Tuning a nanobody against a CopG domain protein

The target is a ribbon-helix-helix protein CopG domain-containing protein.

Target sequence: MATDLTERVQEIAKARGIPESEILEQALERGVEDLWVDLVLSRYVNDEIDRETAIGLVGRDRVKRAERELQAVEDDVRWGLNA

Starting nanobody, numbered sequentially along the chain: EVQLVESGGGLVQPGGSLRLSCAASGFNIGAVSLYWVRQAPGKGLEWVATIERGTDETYYVDSVKGRFTISRDNAKKSLYLQMNSLRAEDTAVYYCARAYVEFNTSAGSLRIELYRGQGTLVTVSS

The predicted pose of the binder on its target:
């Protein structure tokens, strides 16, 4: 069983038939993109940047999803403290 | 730096009224939802009221409906809680609060931190 990072990279590379270095490059690109999106959406919902700026940085669909999730936060605050 | 400072607490008889104030700084109070929460002696934190961002719609825990009113004044950067018909069970430390939200795509979740001030004590006693 591949339980550590090095073993997982080796297994993925073997399964896909590509070098380990290419797996690491793909992982970096995906990780940075995910962190960037999280940063932008967090700034937007905390009123640190405006909606148009956020849309320009990460796209309208991601901003709309964040707005829906923000409504669930309001419910969580109200019922999570009293539940 | 975000700061929330509550004031206006005190000792009041049952049936009395108090108005709590919360001075907010370091953020635009009209752009975020704001809350009053309270902690009775020896008990956990209880949500009391919300005023929603954008719409200013208000919500209350059932035990205070019809007696408490949350409001805000964006020009004065202040949040208020008008408390009428006070009861002994309303005795608590009252806090104003805002949520800070972080997205975490790898966890598939939101992280929510409730930021609040130091509180103001309300005692309802004969």

Every structure and every change in binding described here is a computed prediction rather than a measurement.

Trial 1. What happens with F to Q at position 103 and I to N at position 112, both in the binder's CDR3 loop?

Prediction: computed binding goes down sharply. In the starting design, F103 nestles against the target's D38, L41, S42, V45, A66 and E69, while I112 rests on its V73. The variant cannot be placed reliably, but polar amides are probably poor replacements for this hydrophobic packing. The starting design remains the template, the best design so far and the base for the next trial.

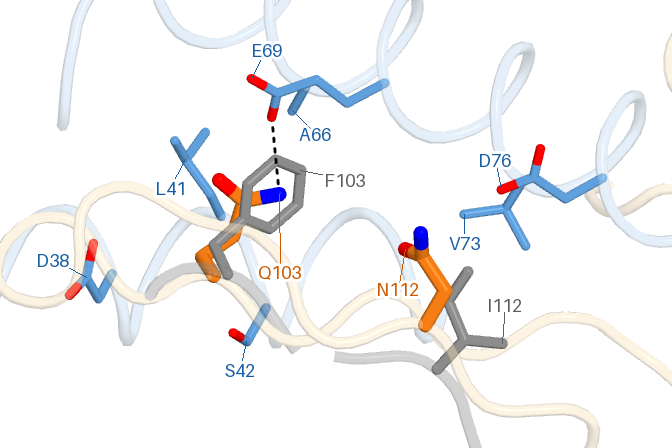
F to Q at position 103 and I to N at position 112 near target L41, S42, A66 and V73, with old side chains gray, new ones orange and target residues blue. Only one of the repeated predictions is pictured each time, with dashes for its possible hydrogen bonds; the text counts only contacts that most of the models share.

Trial 2. How does CDR3 take Y to N at position 100 and T to K at position 105?

Prediction: computed binding goes down. The template's Y100 lies against target N46 and hydrogen bonds to E48, and its T105 bonds to target D38 through both backbone and side chain. The new arrangement is uncertain, though a short asparagine and a long lysine may both miss the distances those bonds need.

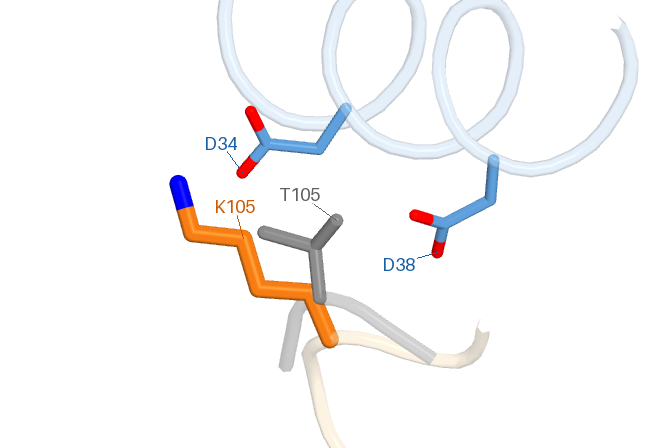
T to K at position 105, beside target D34 and D38.

Trial 3. What about S to R at position 33 in CDR1, with Y to W at position 100?

Prediction: computed binding falls a long way. The binder's small S33 hydrogen bonds to target E74. Arginine offers a complementary charge but may not fit, and tryptophan lacks the hydroxyl that tyrosine can offer target E48. Without a dependable model of the complex, both explanations are guesses.

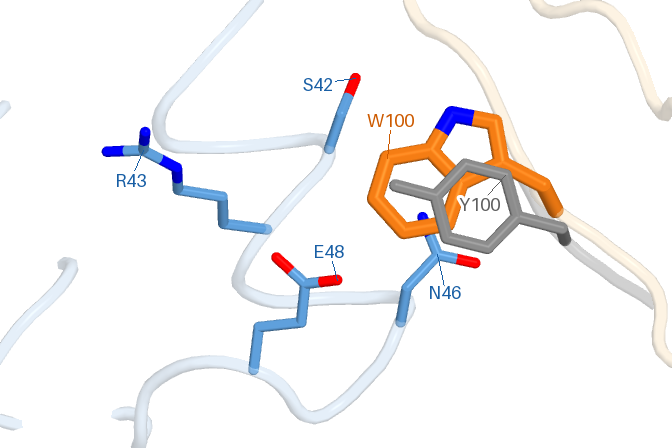
Y to W at position 100, with target S42, R43, N46 and E48.

Trial 4. What comes of S to Q at position 33 plus, in CDR3, R to L at position 98, F to K at position 103 and N to R at position 104?

Prediction: there is a large drop in computed binding. The template's R98 and N104 only graze the target, whereas S33 and F103 are firmly engaged. Losing the phenyl ring is a plausible cause, as in trial 1, but the substitutions come together and the new contacts are unresolved.

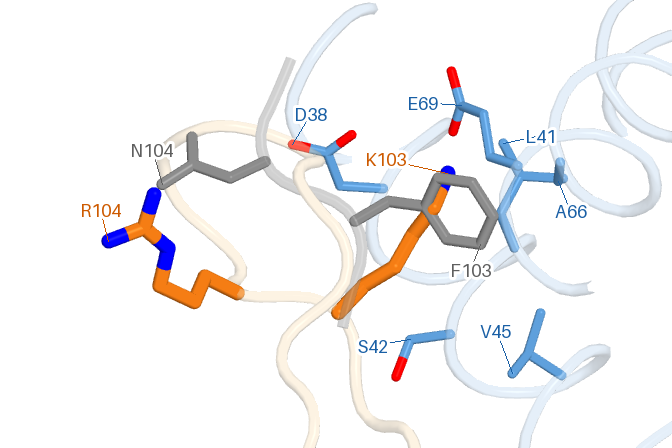
F to K at position 103 and N to R at position 104, among target D38, L41, S42 and V45.

Trial 5. How do two lysines fare, S to K at position 33 and T to K at position 105?

Prediction: computed binding drops. Both original residues hydrogen bond to acidic target side chains, E74 and D38 respectively. No trustworthy structure emerges, but the result suggests that an opposite charge does not automatically replace a short, well-placed hydroxyl.

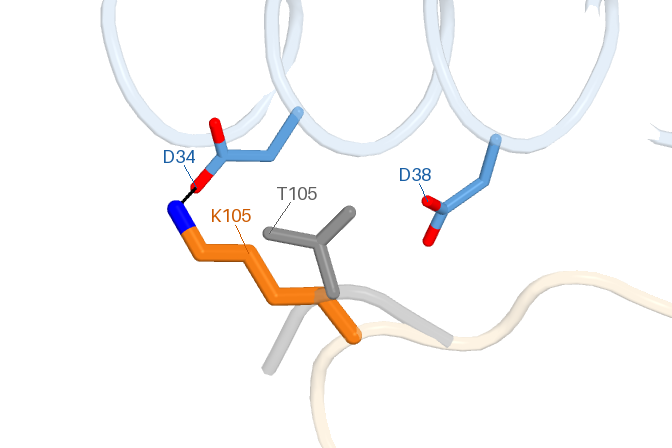
T to K at position 105, shown with target D34 and D38.

Trial 6. What follows from Y to W at position 35 in CDR1, T to Y at position 50 in CDR2, and E to S at position 102 with T to N at position 105 in CDR3?

Prediction: computed binding goes down. The template's Y35 bonds to target E74 and leans on V77, its T105 holds target D38, and its T50 and E102 make only glancing contact. Bulkier side chains at 35 and 50 might crowd the interface, although the variant's placement is too uncertain to tell.

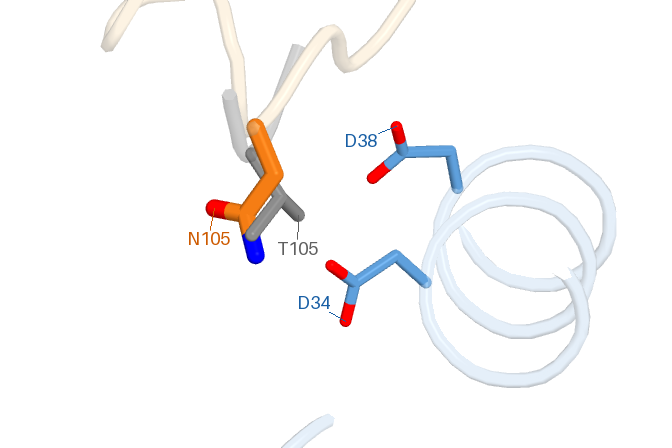
T to N at position 105, near target D34 and D38.

Trial 7. What is the effect of A to H at position 31 in CDR1 and L to I at position 110 in CDR3?

Prediction: computed binding goes up. Histidine keeps alanine's contact with target D47 and adds a hydrogen bond to it. Residue 110 shifts from target V73 to E69, and binder R53 loses its bond to the backbone of target V45. The new bond is a reasonable explanation, but neither substitution is tested alone. Both enter the template.

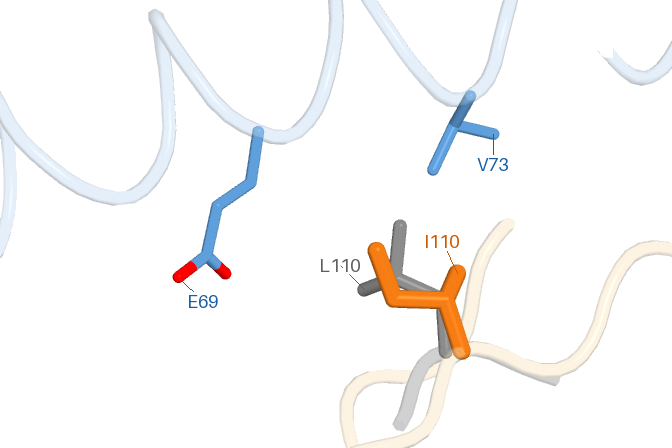
L to I at position 110, with target E69 and V73.

Trial 8. What do N to L at position 28 in CDR1 and R to Y at position 53 in CDR2 do?

Prediction: they take computed binding down. Binder N28 has a backbone hydrogen bond with target D47, which leucine merely brushes. Tyrosine preserves arginine's contact with target L70 but removes a positive charge near an acidic surface. Either loss could matter.

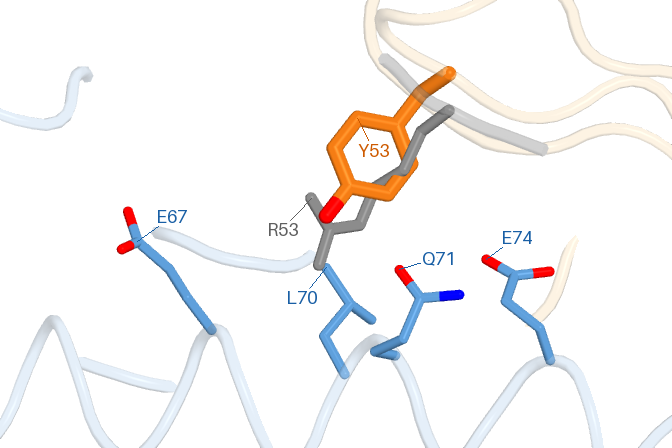
R to Y at position 53, alongside target E67, L70, Q71 and E74.

Trial 9. How does the template respond to N to D at position 104 and I to T at position 110?

Prediction: computed binding stays about the same. Where asparagine skims target D38, aspartate puts like charges close together, and threonine moves position 110 from target E69 to V73. Binder R53 regains its bond to target V45, while binder N28 loses its bond to target D47. These effects may cancel, and the template is unchanged.

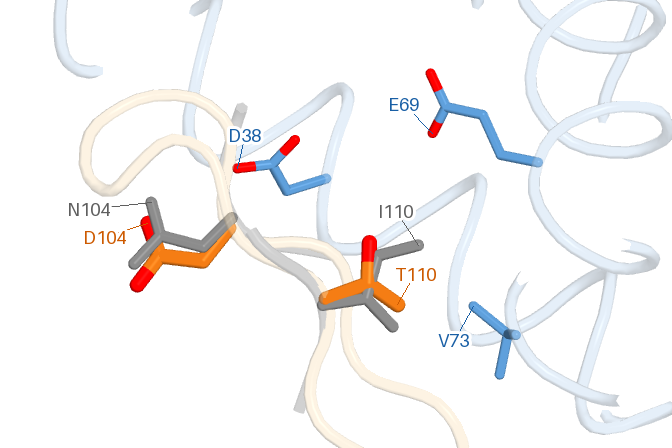
I to T at position 110 and N to D at position 104, with target D38, E69 and V73.

Trial 10. What about V to I at position 32 in CDR1 and Y to F at position 100?

Prediction: computed binding rises. Valine hardly reaches the target, but isoleucine, one carbon larger, settles against its N46 and D47. Phenylalanine has less contact with target N46 than tyrosine does, and the binder's R53 gains and N28 loses the same bonds as in trial 9. Better filling at position 32 may contribute, though it is not isolated. Both substitutions are carried forward.

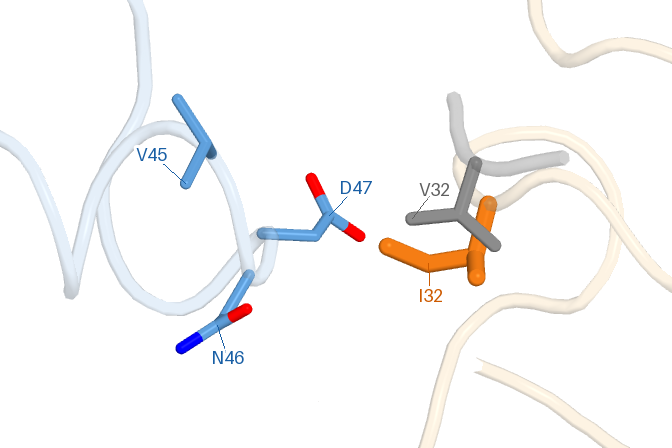
V to I at position 32, next to target V45, N46 and D47.

Trial 11. What if I to V at position 32, a reversal, accompanies I to P at position 110?

Prediction: computed binding holds roughly level. Valine gives up the snug fit against target N46 and D47. However, proline sits on target V73, which I110 only grazes in this template, and binder F100 draws closer to target N46. The gains may offset the loss. Neither substitution is kept.

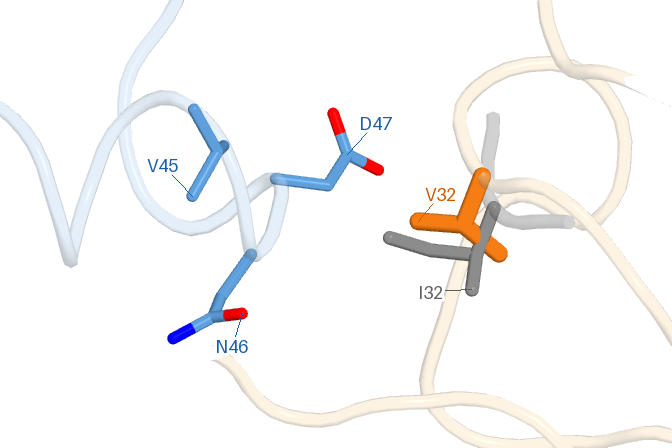
I to V at position 32, with target V45, N46 and D47.

Trial 12. Where do E to Q at position 102 and T to S at position 105 lead?

Prediction: computed binding is essentially unchanged, so the template stands. Serine keeps both the backbone and side-chain bonds to target D38, suggesting that threonine's methyl group is dispensable. Glutamine stays at the fringe, near target S42 and N46.

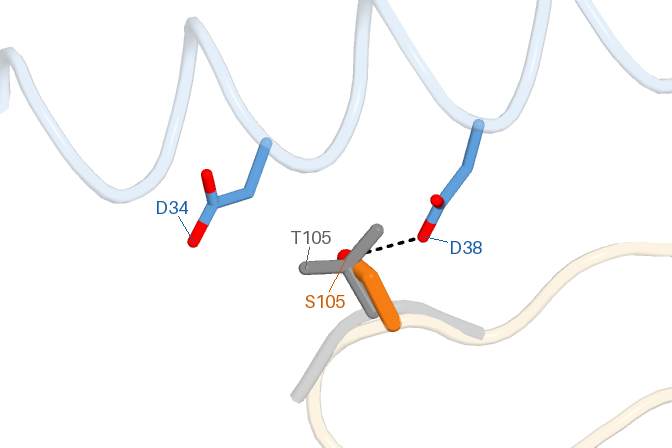
T to S at position 105, beside target D34 and D38.

Trial 13. How does CDR3 handle A to R at position 107 and I to V at position 112?

Prediction: computed binding shows no clear change. Position 107 has no lasting contact with the target either way. Valine at 112 lets go of target D76 but retains V73, so a smaller hydrophobic side chain seems sufficient. The pair is not adopted.

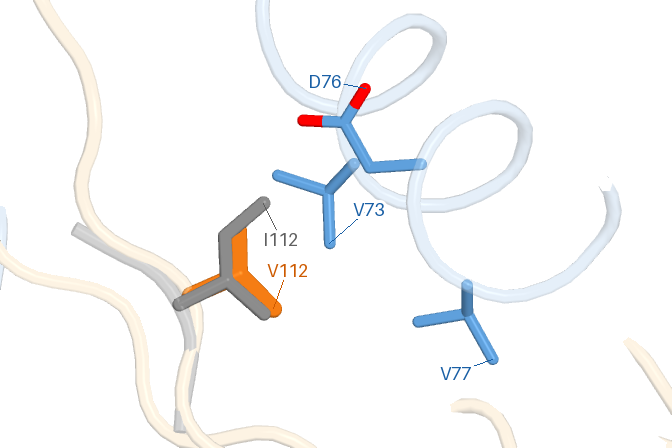
I to V at position 112, near target V73, D76 and V77.

Trial 14. What results from H to I at position 31 and T to K at position 105?

Prediction: computed binding goes down steeply. Isoleucine still touches target D47 but cannot make histidine's hydrogen bond, and lysine keeps only the backbone bond to target D38. Among other shifts, target E74 trades binder Y35 for a salt bridge with binder R53. Losing side-chain bonds to both aspartates is a likely cause, though their shares are unknown.

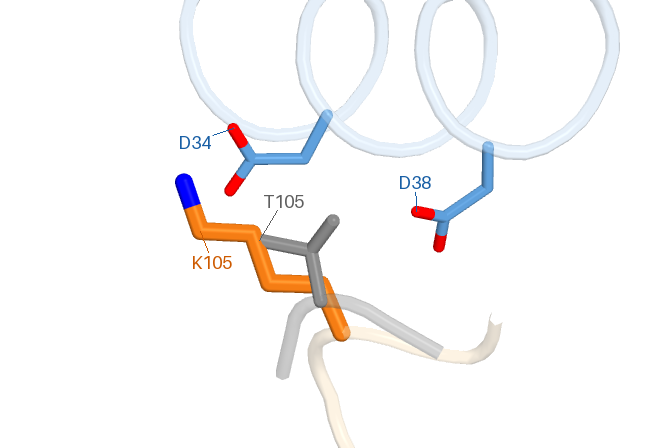
T to K at position 105, next to target D34 and D38.

Trial 15. What happens with T to H at position 105 and I to E at position 112?

Prediction: computed binding remains about level. Histidine preserves the bonds to target D38, adds one to E69 and packs against both. Glutamate lies along target V73 and V77 but brings its negative charge close to D76, perhaps cancelling a gain. Target E74 swaps partners as in trial 14, so that swap alone is unlikely to explain the earlier fall. The template stays.

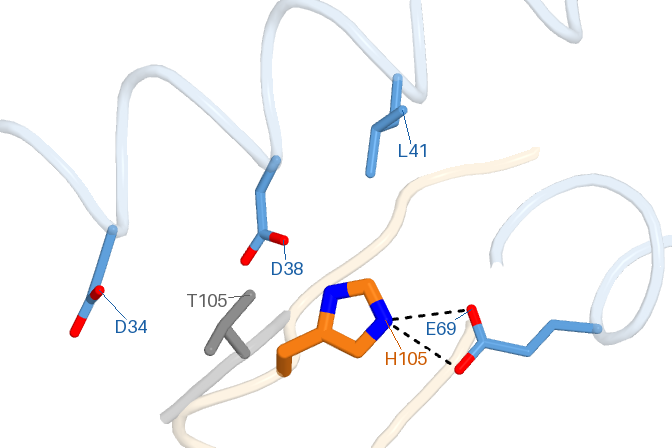
T to H at position 105, among target D34, D38, L41 and E69.

Trial 16. How do F to D at position 100 and V to I at position 101 fare in CDR3?

Prediction: computed binding declines, and the contacts do not show why. Position 100 skims target N46 before and after, while isoleucine keeps valine's packing on target V45 and V73 and its backbone bond to N46. The cost of partly burying a charge is one possibility.

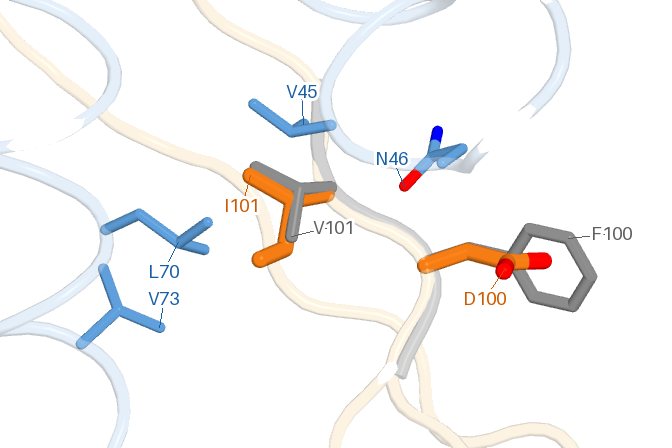
V to I at position 101 and F to D at position 100, with target V45, N46, L70 and V73.

Trial 17. What comes of A to L at position 99, E to Q at position 102, T to S at position 105 and R to N at position 111, all in CDR3?

Prediction: computed binding goes up, and all four join the template. Alanine scarcely meets the target, whereas leucine reaches its V77. Binder Q102 and S105 behave as in trial 12, and position 111 has no stable contact. Elsewhere, binder Y35 releases target E74, and binder E52 forms a salt bridge with target R78 while exchanging one acidic neighbour, E74, for another, D75. Because trial 12 is neutral, leucine's hydrophobic contact is an appealing explanation, but N111 or the combination could also be responsible.

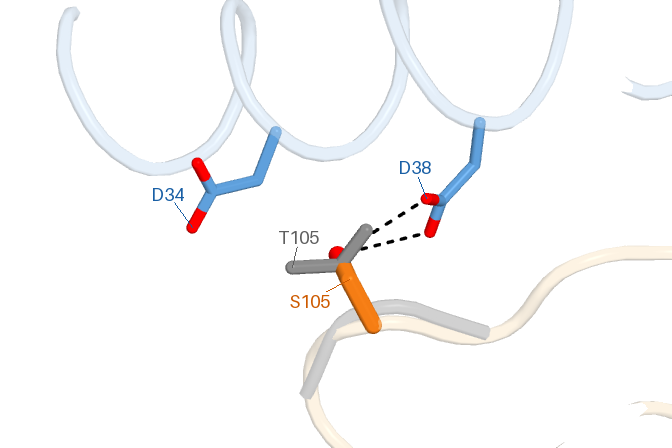
T to S at position 105, shown with target D34 and D38.

The best design overall comes from trial 17: EVQLVESGGGLVQPGGSLRLSCAASGFNIGHISLYWVRQAPGKGLEWVATIERGTDETYYVDSVKGRFTISRDNAKKSLYLQMNSLRAEDTAVYYCARLFVQFNSSAGSINIELYRGQGTLVTVSS

It carries H31 and I110 from trial 7, I32 and F100 from trial 10, and L99, Q102, S105 and N111 from trial 17. Its computed binding is far above that of the starting design, and its interface is predicted with moderate confidence.

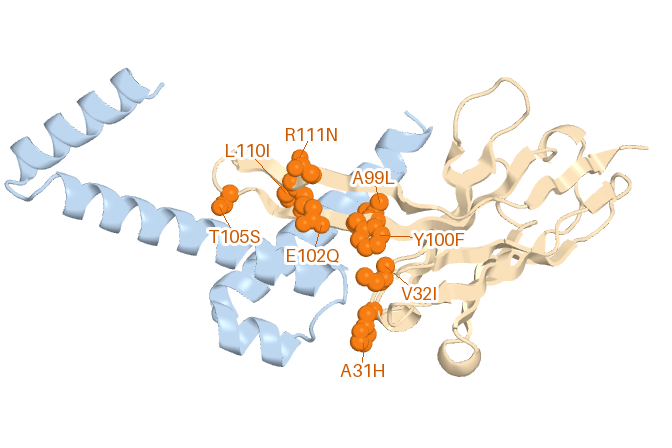
The whole final complex, with the target pale blue, the binder pale orange and side chains that differ from the start as orange spheres.

So what does this target want? The predictions favor a hydrophobic CDR3 surface against its helices. Binder F103 covers the patch around target L41, V45 and A66, while aliphatic side chains at binder positions 101, 99 and 112 meet target V45, V77 and V73 respectively. Position 110 appears more permissive. The binder's I32 and F100 fit around target N46, and its framework W47 and CDR2 Y59 lie against target R78, with W47 extending to target L81 and N82.

Around that packing, the predictions favor well-placed hydrogen bond donors for the target's acids: histidine at position 31 for D47, supported by binder N28; serine at 33 for E74, supported by binder R53; and serine, threonine or possibly histidine at 105 for D38. They disfavor designs that replace F103 with a polar residue, put long side chains at 33, place lysine at 105, or put asparagine, aspartate or tryptophan at 100. Each of those substitutions comes with others, so the warnings are tentative. Still, on this acidic surface, predicted binding seems to reward a close fit more than added positive charge.